A methionine on a loop of the target, a GFA family protein from Pseudomonadota, touches two helices of an 84-residue minibinder at once. All structures here are modelled, so read every effect on binding as a prediction and not a measurement.

Target sequence: MPHTHHGACQCGTVRFEISGAFDCFFLCHCARCRKDTGSAHAANLFSTTATITWASGQDNITTYKVPNTRHEKSFCRTCGSAVPGLQMDGALLVVPAGSLDSAIDIRPNAHICCADRAGWDSNLQDVPSMDGLPG

Starting binder: NMDRPVTEAEAKELFRKAKELIELTKKRIEKAKDGKEKAKLIRDWKELKFLYVVFSLHEDLNENPSYRTLLEIVQEMQRIVRSQ

Modelled complex:
Amino acid sequence: MPHTHHGACQCGTVRFEISGAFDCFFLCHCARCRKDTGSAHAANLFSTTATITWASGQDNITTYKVPNTRHEKSFCRTCGSAVPGLQMDGALLVVPAGSLDSAIDIRPNAHICCADRAGWDSNLQDVPSMDGLPG
Amino acid sequence: NMDRPVTEAEAKELFRKAKELIELTKKRIEKAKDGKEKAKLIRDWKELKFLYVVFSLHEDLNENPSYRTLLEIVQEMQRIVRSQ
Repeated sequence: MPHTHHGACQCGTVRFEISGAFDCFFLCHCARCRKDTGSAHAANLFSTTATITWASGQDNITTYKVPNTRHEKSFCRTCGSAVPGLQMDGALLVVPAGSLDSAIDIRPNAHICCADRAGWDSNLQDVPSMDGLPG
Repeated sequence: NMDRPVTEAEAKELFRKAKELIELTKKRIEKAKDGKEKAKLIRDWKELKFLYVVFSLHEDLNENPSYRTLLEIVQEMQRIVRSQ
């Protein structure tokens, strides 16, 4: 059966549905991905066969291309939330995992670009876990 | 020198070849009548799609992807298809 996933930006202006399966799920620690997210890594799902339908707000998407590179970031211009984009002349759908409201049925294949990992990101399993807010 | 930076035109040609290999394998899956052969083709198809994503990651994240790096990914995809 085809898989269906839906997602949105934080403000709700951009809404989308993805039909099909994801091929790969990577956690990328490169400097560009850290800048894209303001975090330790980007978490992206990739598909060569899934299609995206924009339920609303496609015209509210801004894409920033890093000068002199092939790297792009797509986001809602109102709230800044990362949203899906197409690469390879439309042949590859790239989906920020956090943009999905639906459950994701695959686990990350790998952490990649770990040579660029932020220093504070090492040994996170040693950092205490809390079920809620501190206190 | 194959370790030189890939040109945009070379990368686009390698990308086109990679996509053709995925599509060819999909067509072979659709025509396959033997269950063992179909299962192998599906495994190949998934591996080809994985390699295509790896190609894309090098295009996106490597500051100076070499022609050799991209060519070798496509050559691996070609070897998989030839083994069908």

That methionine, M88, meets binder F15 on helix 1 and Y52, F55 and S56 on helix 2. Binder F50, V53 and L57 cover a hydrophobic patch on the target's strands, formed by C24, F26 and F46. Each mutant is compared with the reference, the best design so far, initially the starting binder.

K49M, on helix 2, is predicted to be an affinity-reducing change. Binder K49 forms a salt bridge with target D23 and rests against T48, whereas methionine keeps only the T48 contact. Losing the charge pair is the likely cost.

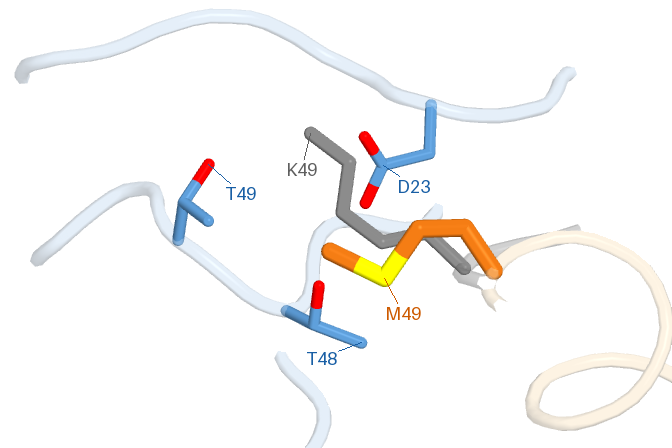
K49M, with the old side chain in gray, the new one in orange, and target D23, T48 and T49 in blue. Here and below, any dashes link polar atoms that lie close in one sampled model; the description keeps to bonds found in a majority of the models.

V53Y renders the binder far less potent at binding the target, according to the prediction. The valine, on helix 2, nestles against target C24, F26 and F46. With tyrosine, the binder cannot be placed reliably, perhaps because the ring needs more room than the patch offers.

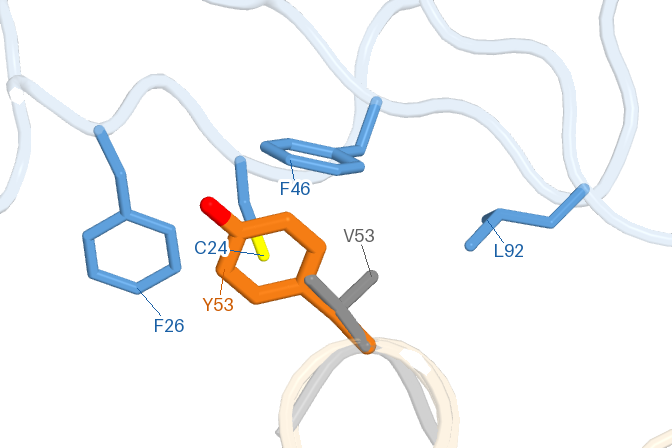
V53Y laid onto the earlier design's pose, with target C24, F26, F46 and L92.

Under V53L, interaction with the target is expected to be strongly disfavoured. Valine's fit on the strands again gives way to an uncertain binding arrangement. Leucine is hydrophobic and only one carbon larger, which suggests that size and shape matter here beyond hydrophobicity.

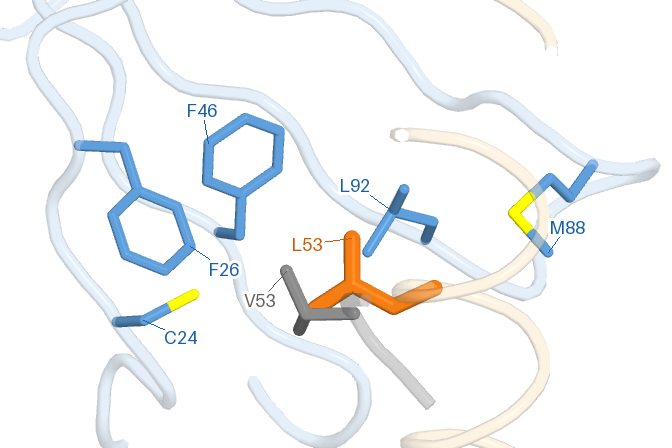
V53L beside target C24, F26, F46, M88 and L92.

V53M is a strongly affinity-reducing change in the modelled complex. Methionine is flexible, yet it too yields no dependable structure from which to read new contacts. The reference keeps its compact, beta-branched valine.

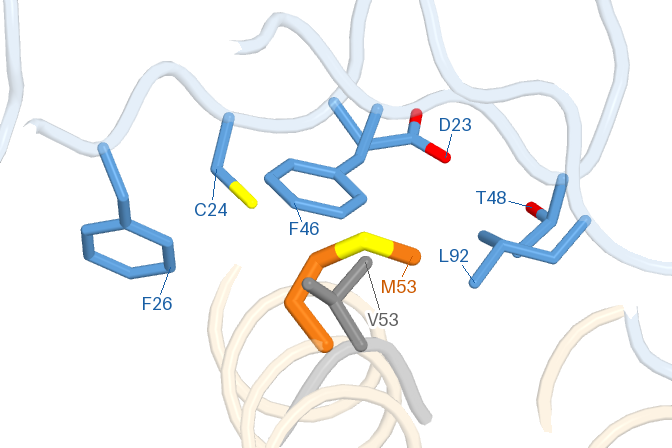
V53M among target residues including C24, F26 and F46.

E59Y, late in helix 2, is predicted to make the binder more potent, and is carried forward. Glutamate forms a salt bridge with target R70; tyrosine stays against that arginine and makes a backbone hydrogen bond to it. An aromatic ring may suit arginine's long side chain, but neighbours shift too. Binder L61 gains contacts with target R32 and H71, for example, while binder S56 loses its hydrogen bond to target Q87.

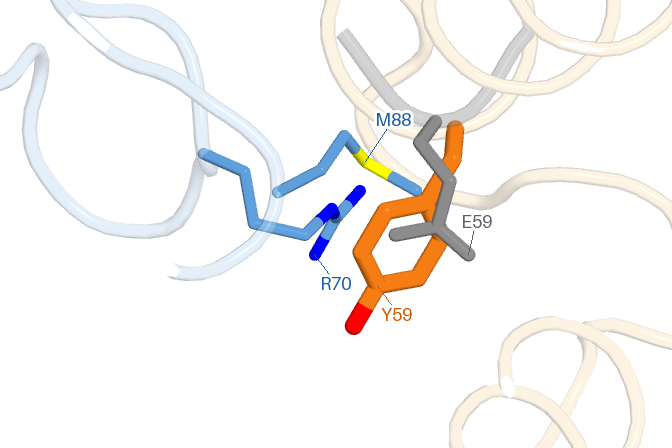
E59Y with target R70 and M88.

With D60I, the computed interaction is favoured, and this mutant becomes the reference. Aspartate lies against target R70 and shares a main-chain hydrogen bond with H71. Isoleucine bonds through its main chain to both, and packs against them as well as target Q87 and M88. A nonpolar side chain probably fills this space better, even though binder W45 and V53 lose touch with target T49 and F26, respectively.

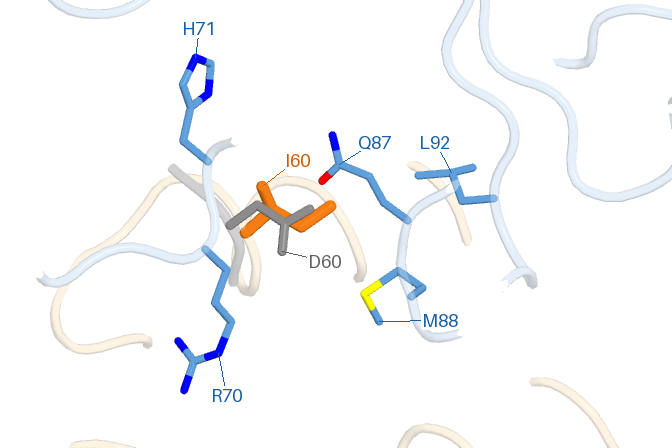
D60I with target R70, H71, Q87, M88 and L92.

E63Y, in the loop after helix 2, is modelled as an affinity-neutral change and is not kept. Both side chains rest on target N68, so the ring finds no new partner. Binder I60 loses its main-chain hydrogen bond with target H71, without an evident net cost.

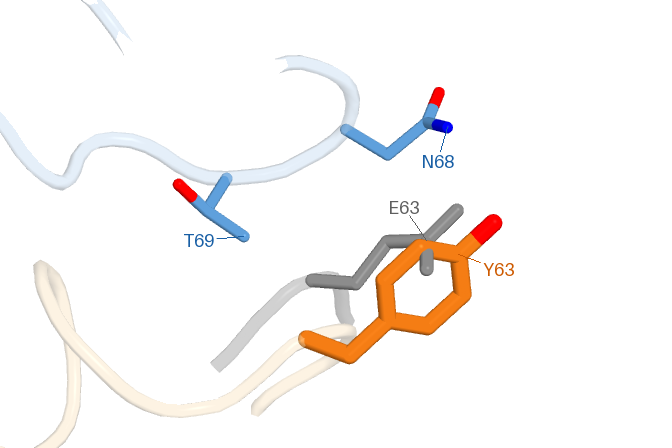
E63Y next to target N68 and T69.

P65V, in the same loop, raises the binder's predicted potency and joins the reference. Proline and valine both merely graze target R70, so direct contact does not explain the gain. Removing proline's constraint may let the loop settle differently: binder N62 gains a backbone hydrogen bond to target R70, and binder E63 gains a salt bridge with target R32 and contact with T69. Meanwhile, binder I60 gives up its main-chain bonds to the target, and L61 eases away from target H71.

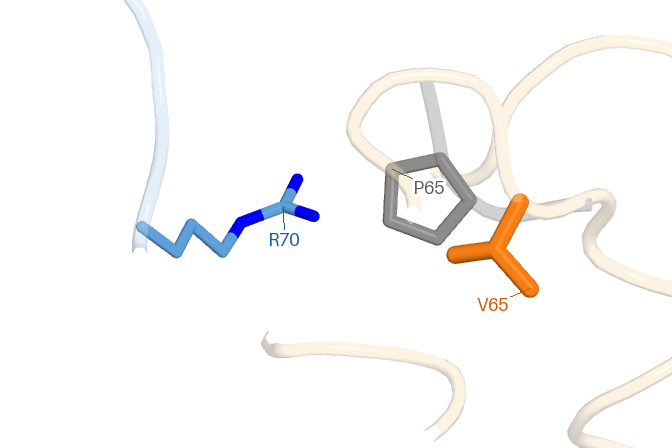
P65V with target R70.

Under V53F, binding is predicted to be heavily disfavoured. Valine now touches target C24 and F46; phenylalanine adds F26, while binder Y52 loses contact with target A91. Touching more residues need not mean fitting better, and the bulky ring may disturb how helix 2 sits.

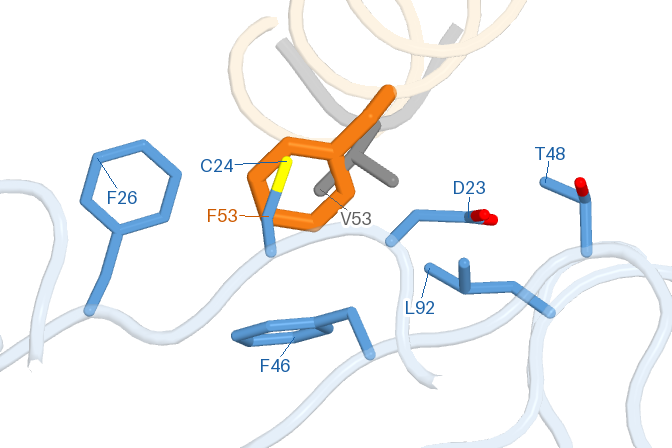
V53F facing target residues including C24, F26, F46 and L92.

F15L, on helix 1, is an affinity-neutral substitution by prediction, and the reference stands. Leucine leans on target M88 just as phenylalanine does, so an aromatic ring appears unnecessary here.

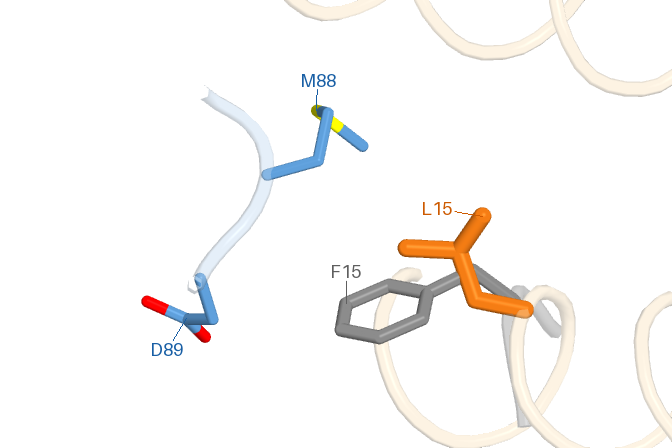
F15L near target M88 and D89.

Together, L61F and E63D leave the binder neither more nor less potent in the model, and the pair is not adopted. At the end of helix 2, leucine only brushes the target, whereas phenylalanine settles against target C30, C33 and H71. Binder D63 retains the salt bridge with target R32 and contact with T69, but lacks glutamate's hydrogen bond to the R70 backbone. The two effects could be small, or could cancel.

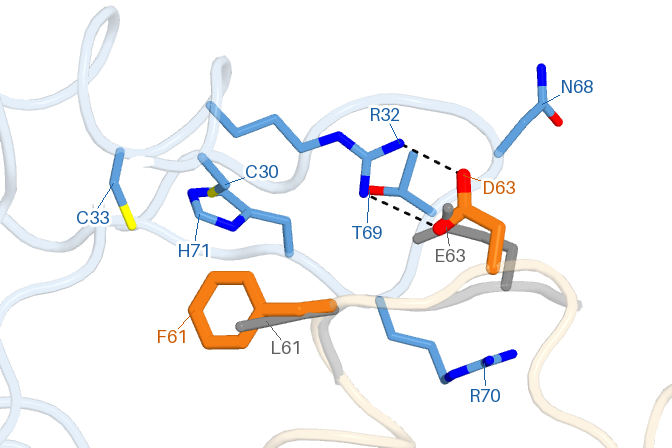
L61F and E63D with target residues including C30, R32, C33, T69, R70 and H71.

With V53R and I60Q combined, interaction is expected to be strongly disfavoured. Arginine extends valine's contacts to target F26 and L92, but brings bulk and charge into a hydrophobic patch. Glutamine keeps isoleucine's contact with target M88 and loses Q87. Binder Y52 and L57 also lose target A91 and F46, respectively, although L57 gains I112. The single mutants at position 53 make arginine the likelier cause, but this pair cannot separate the two.

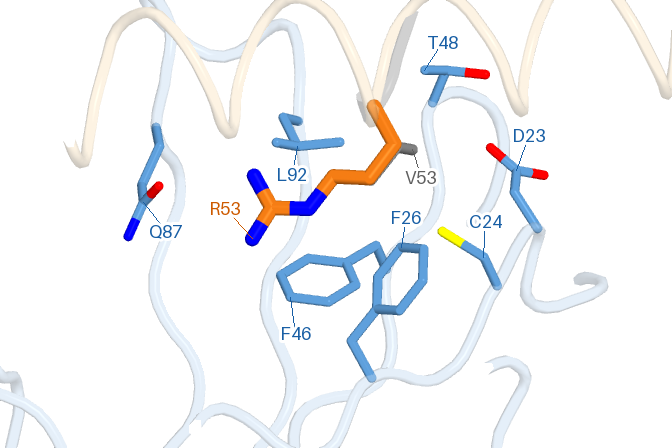
V53R amid target residues including C24, F26, F46 and L92.

L57F, on helix 2, is computed to be an affinity-reducing change. Phenylalanine preserves leucine's contacts with target F26 and F46 and adds I112. The contacts do not explain the decline, though a rigid ring may fit this surface less comfortably.

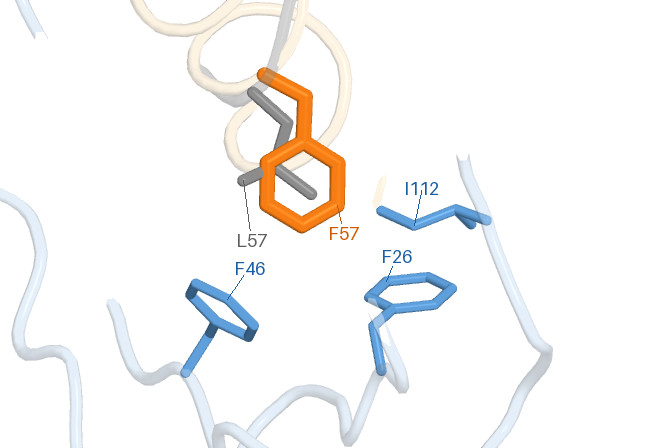
L57F with target F26, F46 and I112.

F15A with E63D renders the binder more potent by prediction, and both substitutions enter the reference. Alanine all but abandons phenylalanine's contact with target M88, while binder K12 gains a salt bridge with target D89. Like glutamate, binder D63 pairs with target R32, touches T69 and has a hydrogen bond to R70. A smaller residue at position 15 may let helix 1 approach differently, but neither substitution is tested alone, so the gain belongs to the pair.

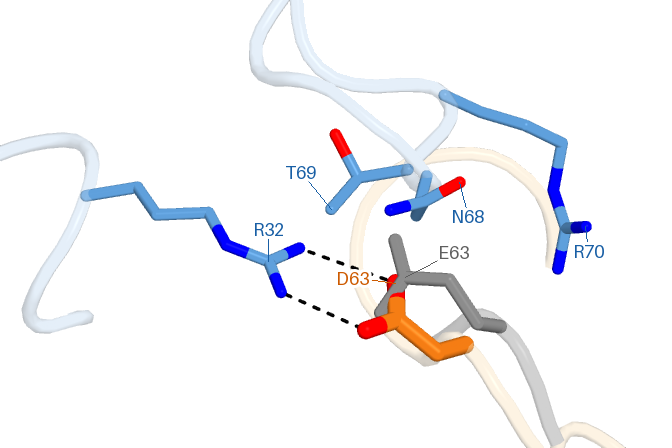
E63D with target R32, N68, T69 and R70.

Under F50Y, on helix 2, the modelled interaction is essentially unaffected, so phenylalanine stays. Either ring covers target C24 and F26, and the added hydroxyl finds no evident partner.

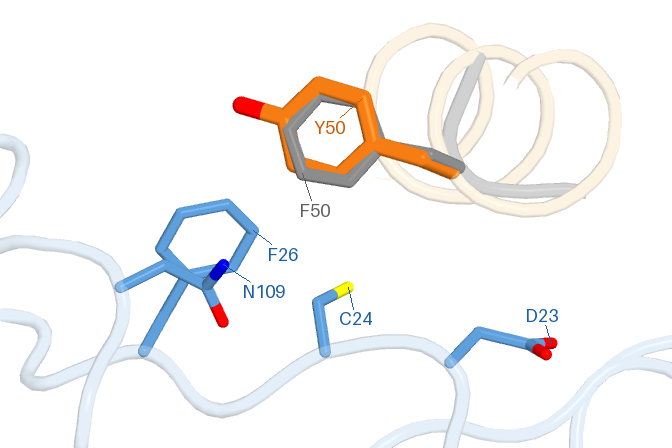
F50Y beside target D23, C24, F26 and N109.

A15L with K49A is predicted to be an affinity-reducing combination. Leucine restores packing against target M88, but the salt bridge between binder K12 and target D89 disappears. Binder A49 still touches target D23 but cannot pair with its charge. The two lost salt bridges plausibly account for the decline, in line with K49M, though their shares are unknown.

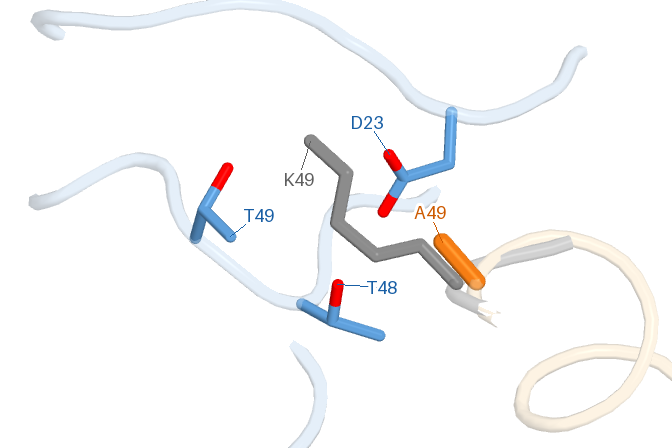
K49A with target D23, T48 and T49.

The best design overall carries F15A, E59Y, D60I, E63D and P65V. It is predicted to bind far better than the starting binder, and its interface is modelled with confidence.

Final binder: NMDRPVTEAEAKELARKAKELIELTKKRIEKAKDGKEKAKLIRDWKELKFLYVVFSLHYILNDNVSYRTLLEIVQEMQRIVRSQ

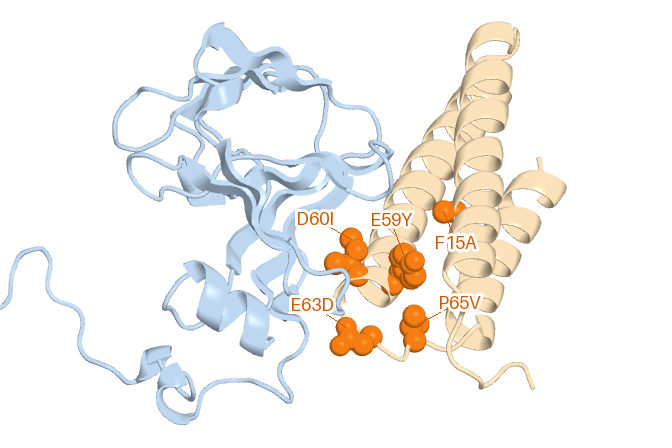
The whole final complex, with the target in pale blue, the binder in pale orange, and side chains that differ from the start as orange spheres.

Against this target, the predictions favour a helix that lays closely fitting hydrophobic side chains across the strands: an aromatic ring at binder position 50, valine at 53 and leucine at 57. Binder Y52 covers target T48 and A91, while binder F55, S56, Y59 and I60 gather around target M88. Tyrosine at 59, which also engages target R70, and isoleucine at 60 are preferred to the acidic residues they replace.

Around this core, the favoured design matches charges: binder K49 with target D23, binder K12 with target D89, and an acid at binder position 63 with target R32. It has valine in place of proline at 65, and alanine at 15 in combination with aspartate at 63. The predictions argue against removing the positive charge at 49, placing phenylalanine at 57 and, above all, enlarging the side chain at 53.